Designing a minibinder against an Alcaligenes WG repeat-containing protein

The target is a WG repeat-containing protein from Alcaligenes, or possibly one domain of it.

Target sequence: MVLLPVFSPIAQGQSLIQDEQGWVYVNERGEAVLRPFIYDNGPDYFEEGLARFVAKGKMGFHDQSLKIWIPARYDFAFPFVDGKAKVGMDCKLIPHGEHHSVHCQHWENISNPLTAPKDQPEN

Starting binder sequence: NNVYVYIWPLPGGKELLVAWDDDTKTLMVFLNGKLLTKEEQQEYRDIIAKALRLAERDKAAARQ

A model of the two together, with the target as the first chain:
Amino acid sequence: MVLLPVFSPIAQGQSLIQDEQGWVYVNERGEAVLRPFIYDNGPDYFEEGLARFVAKGKMGFHDQSLKIWIPARYDFAFPFVDGKAKVGMDCKLIPHGEHHSVHCQHWENISNPLTAPKDQPEN
Amino acid sequence: NNVYVYIWPLPGGKELLVAWDDDTKTLMVFLNGKLLTKEEQQEYRDIIAKALRLAERDKAAARQ
């Protein structure tokens, strides 16, 4: 019989610290792994097993082990609700004095990959 | 695409984001990125009402 130890390397020994750019998850060597989306004064909450992160000004989603399930490609991403998250691309902020509006060229709903286990290859 | 999103800066460097998805008739309200429950939304009901009126006007302006 063979063992089935199914652990991602990014699940082990990671911690959350604050550096001069904000909150960041680091590995055991202190190297930055990813920067969570900031809510309140801490990292984003997990909703339905996923939390948002930001890389190069784009948003994506990761799980509690810091595995990236949805790459950073969206200009806006809402949290998962009822198995879906609304995401926007090609967005701009339009000021209107006391508020701003957000105008995106494309909005879509993405499904939570943790609850829809259609495997990915490249497609 | 029928999603209407508005952001209000609030005191203390906070932001309220109000999103209306007219395709699903769904309202979501976020304070600094956290989705608010209906109970938590009550503190911001005047801003939310403004945002929904803006969504109605922007939807009407987009019709032919």

All structures and effects on binding here are computed predictions, not measurements.

Candidate 1 carries Glu15Gln. Set against the starting design, which serves as the baseline, it is predicted to be an equivalent binder. Glu15, on the binder's second strand, has no stable partner, and Gln15 only grazes target Tyr39. The charge seems to matter little with so little contact, and the baseline is unchanged.

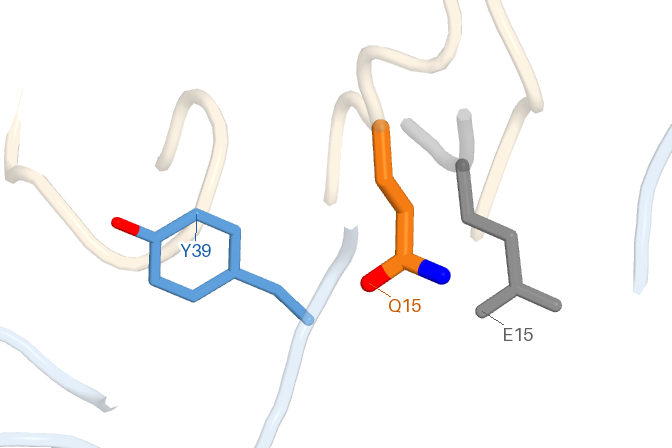
Glu15Gln beside target Tyr39, with the old side chain in gray, the new one in orange and target residues in blue. In every panel, a dashed line is a polar contact in that particular model; only those that persist from model to model count as bonds in the text.

For candidate 2, Leu54Gly, predicted affinity is lower than the baseline's. Leu54 reaches from the binder's helix to target His99, and glycine has no side chain to do the same. Binder Asn1 also loses its hydrogen bond to the backbone of target Trp107. Lost packing and glycine's poor fit in helices may both contribute. Leu54 stays.

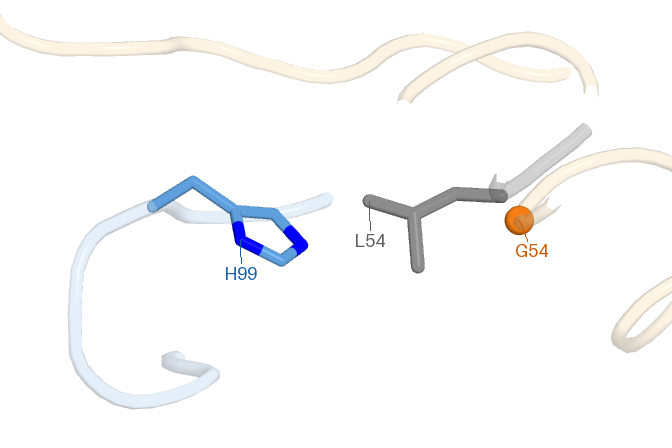
Leu54Gly with target His99.

Candidate 3 combines Asn1Val, Val5Leu and Phe30Tyr, and is flagged for a predicted loss of affinity. In the baseline, binder Asn1 and Val5 lie against target Trp107, Val5 pairs its backbone with target Val102, and binder Phe30 covers target Phe78 and Pro79. The variant cannot be placed reliably on the target, so there are no new contacts to explain the loss. All three substitutions are dropped.

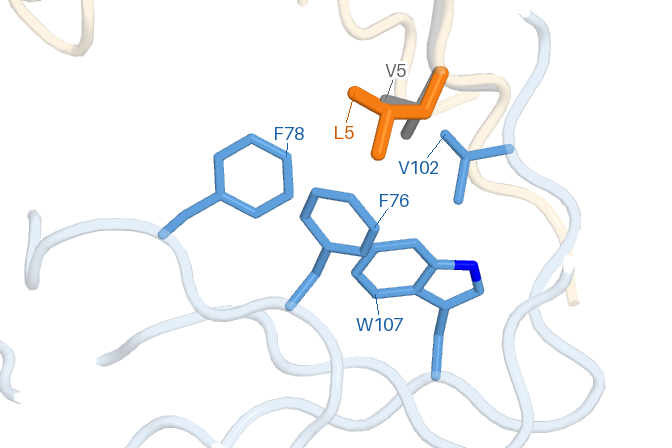
Val5Leu among target Phe76, Phe78, Val102 and Trp107.

If Val5Tyr, Leu17Phe and Lys34Pro are introduced, as in candidate 4, binding is expected to weaken. The baseline's Val5 meets target Val102 and Trp107, its Leu17 meets target Phe76 and Phe78, and its Lys34 meets target Tyr39 and Tyr45. Again the bound arrangement is uncertain. Two new rings might crowd this aromatic surface, or proline might distort the loop, but the effects cannot be separated. None is kept.

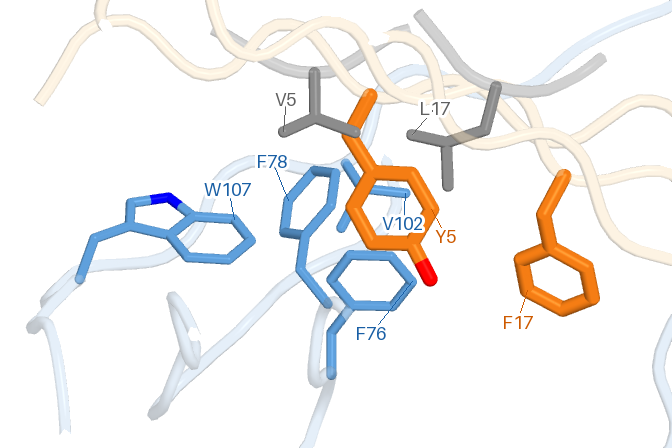
Val5Tyr and Leu17Phe with target Phe76, Phe78, Val102 and Trp107.

Candidate 5, the Asn32Lys variant, is predicted to be a stronger binder than the baseline. Asn32, in the loop after the binder's third strand, only skims target residues Phe37 to Asp40, whereas Lys32 rests against target Tyr45. Binder Lys34 leaves that ring and forms a salt bridge with target Glu47. Binder Gly13 and Glu15 gain backbone hydrogen bonds to target Asn41 and Tyr39, respectively, and binder Lys14 meets target Asp40. A long, positive side chain plausibly suits this region of tyrosines and acids. Lys32 enters the baseline.

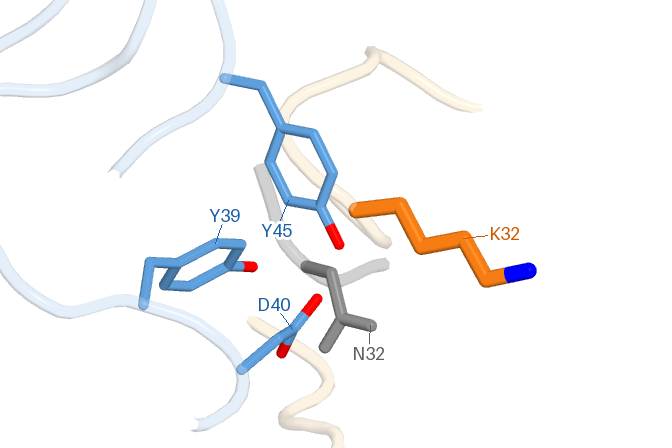
Asn32Lys with target Tyr39, Asp40 and Tyr45, the old binder laid onto the new pose.

For candidate 6, with Ile7Asp, Pro9Gly and Lys34Leu, predicted affinity is far lower than the baseline's. On the binder's first strand, Asp7 keeps the backbone pairing with target His100 but loses isoleucine's hydrophobic contact with target Phe76. Gly9, like the proline, only brushes target Glu98, and Leu34 cannot bridge to target Glu47. The binder shifts, and its residues 13 to 15 lose their new contacts. No single substitution can be blamed, and the set is discarded.

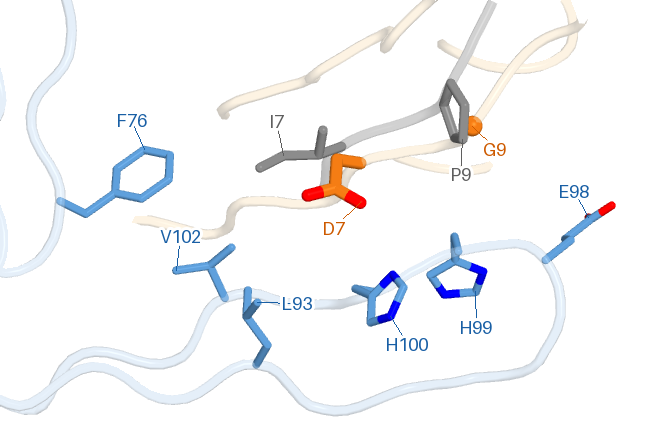
Ile7Asp and Pro9Gly with target Phe76, Leu93, Glu98, His99, His100 and Val102.

Candidate 7 changes the binder's loop with Lys32Glu, Gly33Asn and Lys34Asn, and is flagged for a large predicted loss of affinity. The lysines' contacts with target Tyr45 and Glu47 disappear. Glu32 finds no lasting partner, Asn33 grazes target Phe37 and Ile38, and Asn34 settles against that isoleucine. The binder moves and again loses contacts at its residues 13 to 15. Turning a positive loop negative near target acids is a likely cause, though losing the flexible glycine may matter too. The baseline stands.

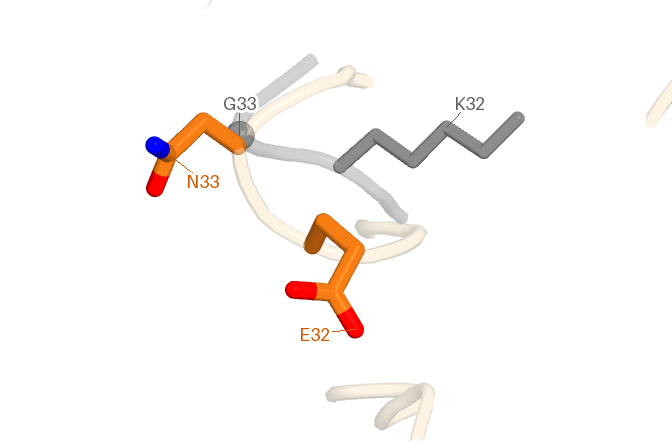
Gly33Asn and Lys32Glu, the old binder laid onto the new pose, with no target residue close enough to draw.

If Ile7Tyr, Leu17Ile and Phe30Ile are introduced, as in candidate 8, binding is expected to weaken greatly. Each binder strand takes one substitution. Tyr7 keeps its backbone pairing but trades target Phe76 for Leu93 and His100. Ile17 holds target Phe76 but loses Phe78, and Ile30 gives up the phenylalanine's contacts with target Phe78, Pro79 and Val81. The pose shifts, suggesting that this hydrophobic patch needs side chains of a matching shape. None is carried forward.

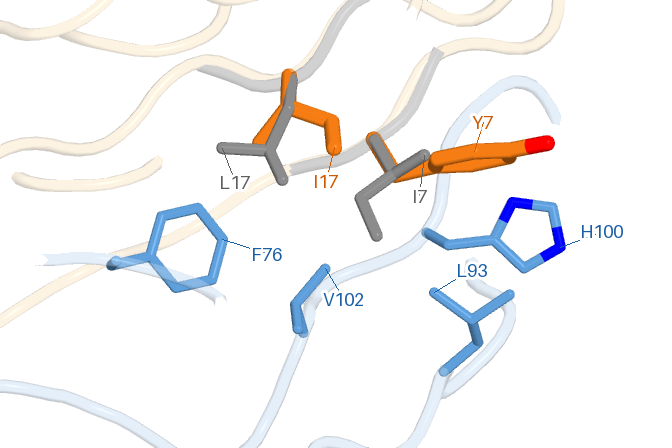
Ile7Tyr and Leu17Ile with target Phe76, Leu93, His100 and Val102, the old binder laid onto the new pose.

Candidate 9, the Ala19Gly variant, is modelled as a stronger binder than the baseline. Ala19, on the binder's second strand, presses against target Phe78, which Gly19 hardly reaches. However, binder Val3 now meets that ring, and binder Asp21 adds packing against target Lys86. Removing the methyl group may let the surrounding sheet settle closer. Gly19 joins the baseline.

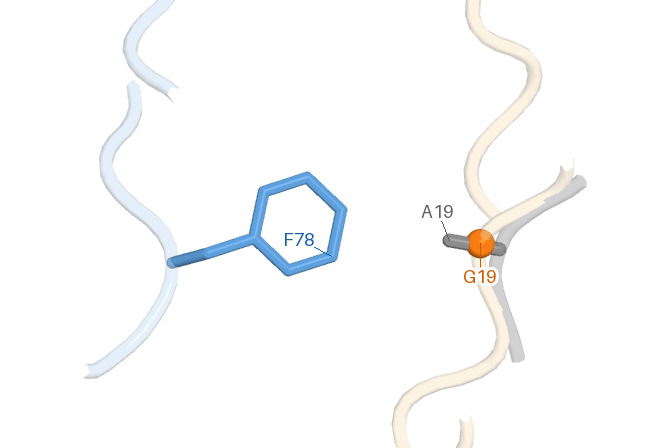
Ala19Gly with target Phe78.

For candidate 10, Lys34Asp, predicted affinity falls far below the baseline's. The salt bridge from binder Lys34 to target Glu47 is gone, and Asp34 finds no replacement. The binder shifts, bringing its Ile7 against target Val102 but losing contacts at its residues 13 to 15. Replacing attraction to target Glu47 with repulsion probably explains the loss. Lys34 stays.

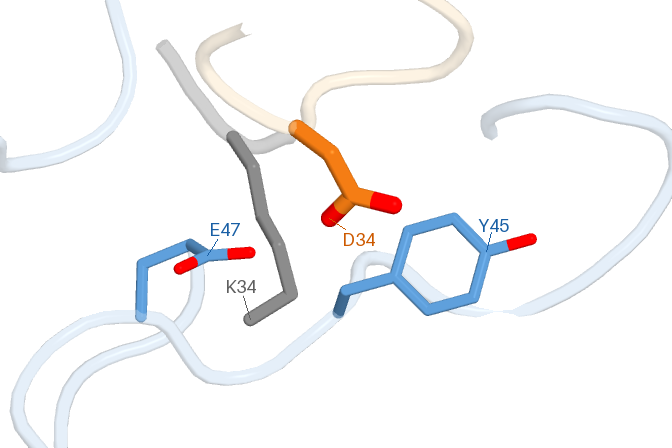
Lys34Asp with target Tyr45 and Glu47.

Candidate 11, Asp21Met, is flagged for a predicted drop in affinity. Asp21, on the binder's second strand, forms a salt bridge with target Lys86. Methionine still lies against that lysine and also reaches target Phe78, but it has no charge, and binder Met28 loses its own contact with target Lys86. The added hydrophobic contact apparently does not repay these losses, and Asp21 is retained.

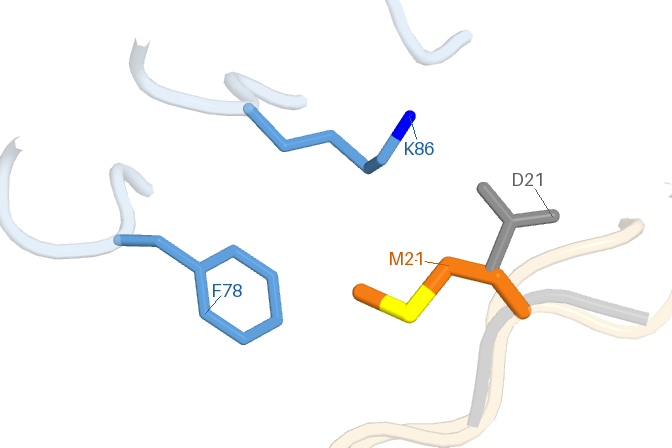
Asp21Met with target Phe78 and Lys86.

If Lys32Asn restores the original loop residue, as in candidate 12, binding is expected to weaken. Binder residue 32 moves from target Tyr45 to Tyr39, which also gains a hydrogen bond with the backbone of binder Gly33. Binder residues 13 to 15 lose the contacts that arrived with Lys32, supporting the idea that this lysine helps seat them. The baseline keeps Lys32.

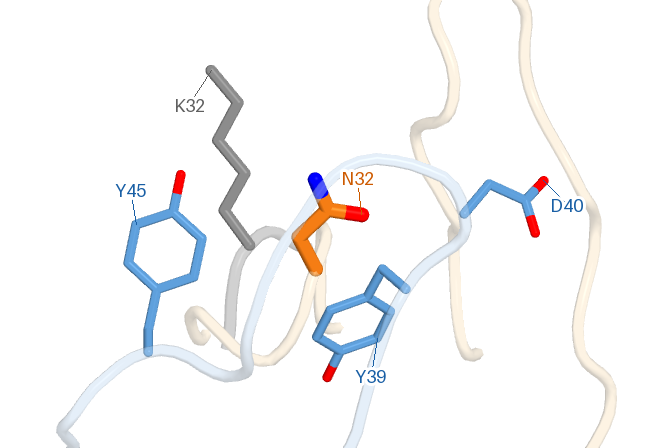
Lys32Asn with target Tyr39, Asp40 and Tyr45.

Candidate 13, the Lys50Pro variant, is predicted to bind about as well as the baseline. Lys50, in the binder's helix, has only a glancing contact with target Glu98 at this stage. Pro50 has no stable contact, while binder Pro9 gains packing against target Glu98 and His99. Proline usually disrupts helices, but little contact is lost here and the gain may offset it. The substitution is not adopted.

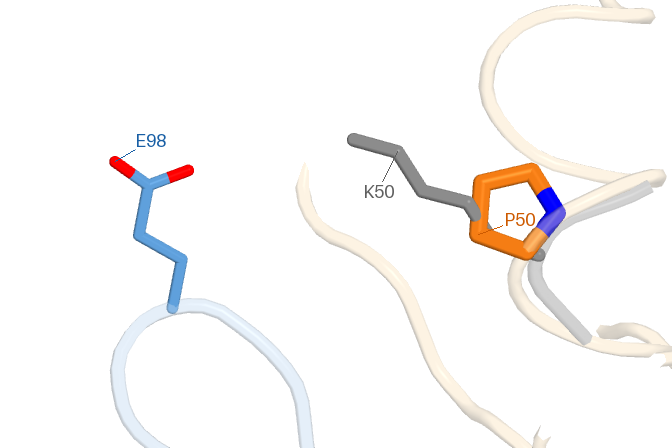
Lys50Pro with target Glu98.

For candidate 14, Phe30Val, computed affinity is far lower than the baseline's. From the binder's third strand, Phe30 spans target Phe78, Pro79 and Val81, while valine reaches only the first. Binder Ile7 picks up target Val102, but binder residues 13 to 15 lose contacts. The broad ring appears to anchor the sheet in a way a short, branched side chain cannot. Phe30 stays.

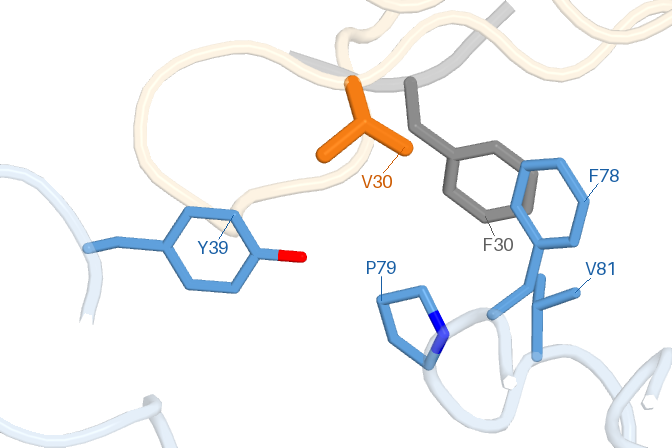
Phe30Val with target Tyr39, Phe78, Pro79 and Val81.

Candidate 15, Asn1Gln, is flagged as making little difference to predicted affinity. Binder Asn1 lies against target Trp107 and hydrogen-bonds to its backbone, whereas the longer Gln1 only brushes it. The contacts do not explain why this is tolerated, although a mobile chain end may contribute little. The baseline is unchanged.

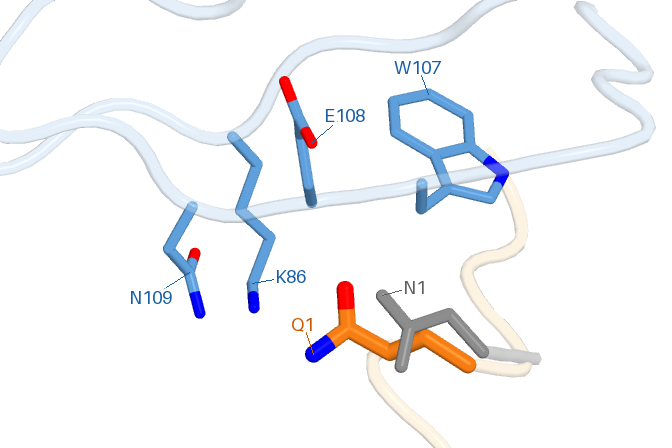
Asn1Gln with target Lys86, Trp107, Glu108 and Asn109.

If Glu15Gln, Val18Ile and Lys50Arg are introduced, as in candidate 16, binding is expected to improve. Binder Gln15 keeps the backbone hydrogen bonds to target Tyr39 and Asp40 and adds packing against the tyrosine. Binder residue 18 has no stable target contact before or after. Arg50 turns a glancing contact with target Glu98 into a salt bridge, and binder Pro9 also meets that glutamate. Arginine's reach and one less negative charge near target Asp40 could both help, but neither is isolated here; Glu15Gln alone was neutral on the starting design. All three are kept.

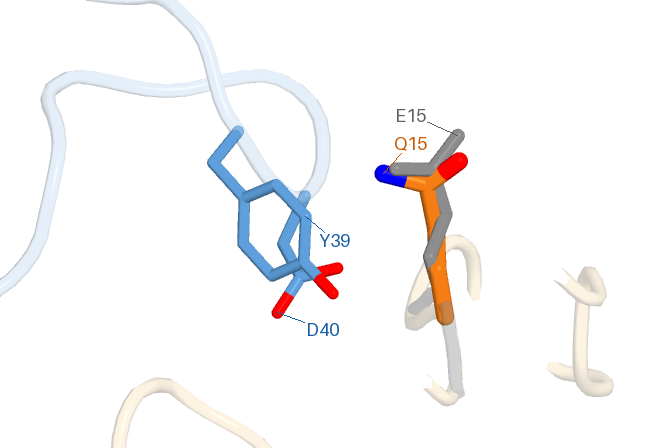
Glu15Gln with target Tyr39 and Asp40.

Candidate 16 is the best design overall. It carries Glu15Gln, Val18Ile, Ala19Gly, Asn32Lys and Lys50Arg, has a confidently modelled interface, and is predicted to bind far better than the starting design.

Final binder sequence: NNVYVYIWPLPGGKQLLIGWDDDTKTLMVFLKGKLLTKEEQQEYRDIIARALRLAERDKAAARQ

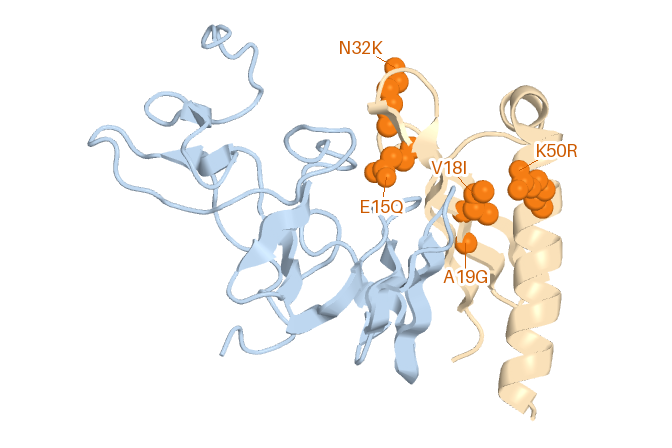
The final complex, with the target in pale blue, the binder in pale orange and side chains that differ from the start as orange spheres.

The predictions favor a binder whose sheet covers target Phe76 and Phe78 with closely fitted hydrophobic side chains, here Val5, Leu17, Met28 and Phe30. Binder position 30 does better with a phenyl ring than with valine, and position 19 with glycine than with alanine. Along the sheet's edge, binder Val5 and Ile7 pair their backbones with target Val102 and His100, while binder Val3 and Val5 meet target Trp107.

Around this core, the predictions favor complementary charges: binder Asp21 for target Lys86, and binder lysines at 32 and 34 near target Tyr45 and Glu47. The Lys34 bridge is not among the final design's contacts, but an acid at that position is strongly disfavored. From the binder's helix, Leu54 should keep its contact with target His99, and Arg50 may help by bridging to target Glu98. The changes to avoid are acids in the binder's 32 to 34 loop, small side chains at its positions 30 and 54, and loss of its charge at 21. Binder residues 13 to 15 are best left seated against target Tyr39, Asp40 and Asn41, since every large predicted loss comes with broken contacts there.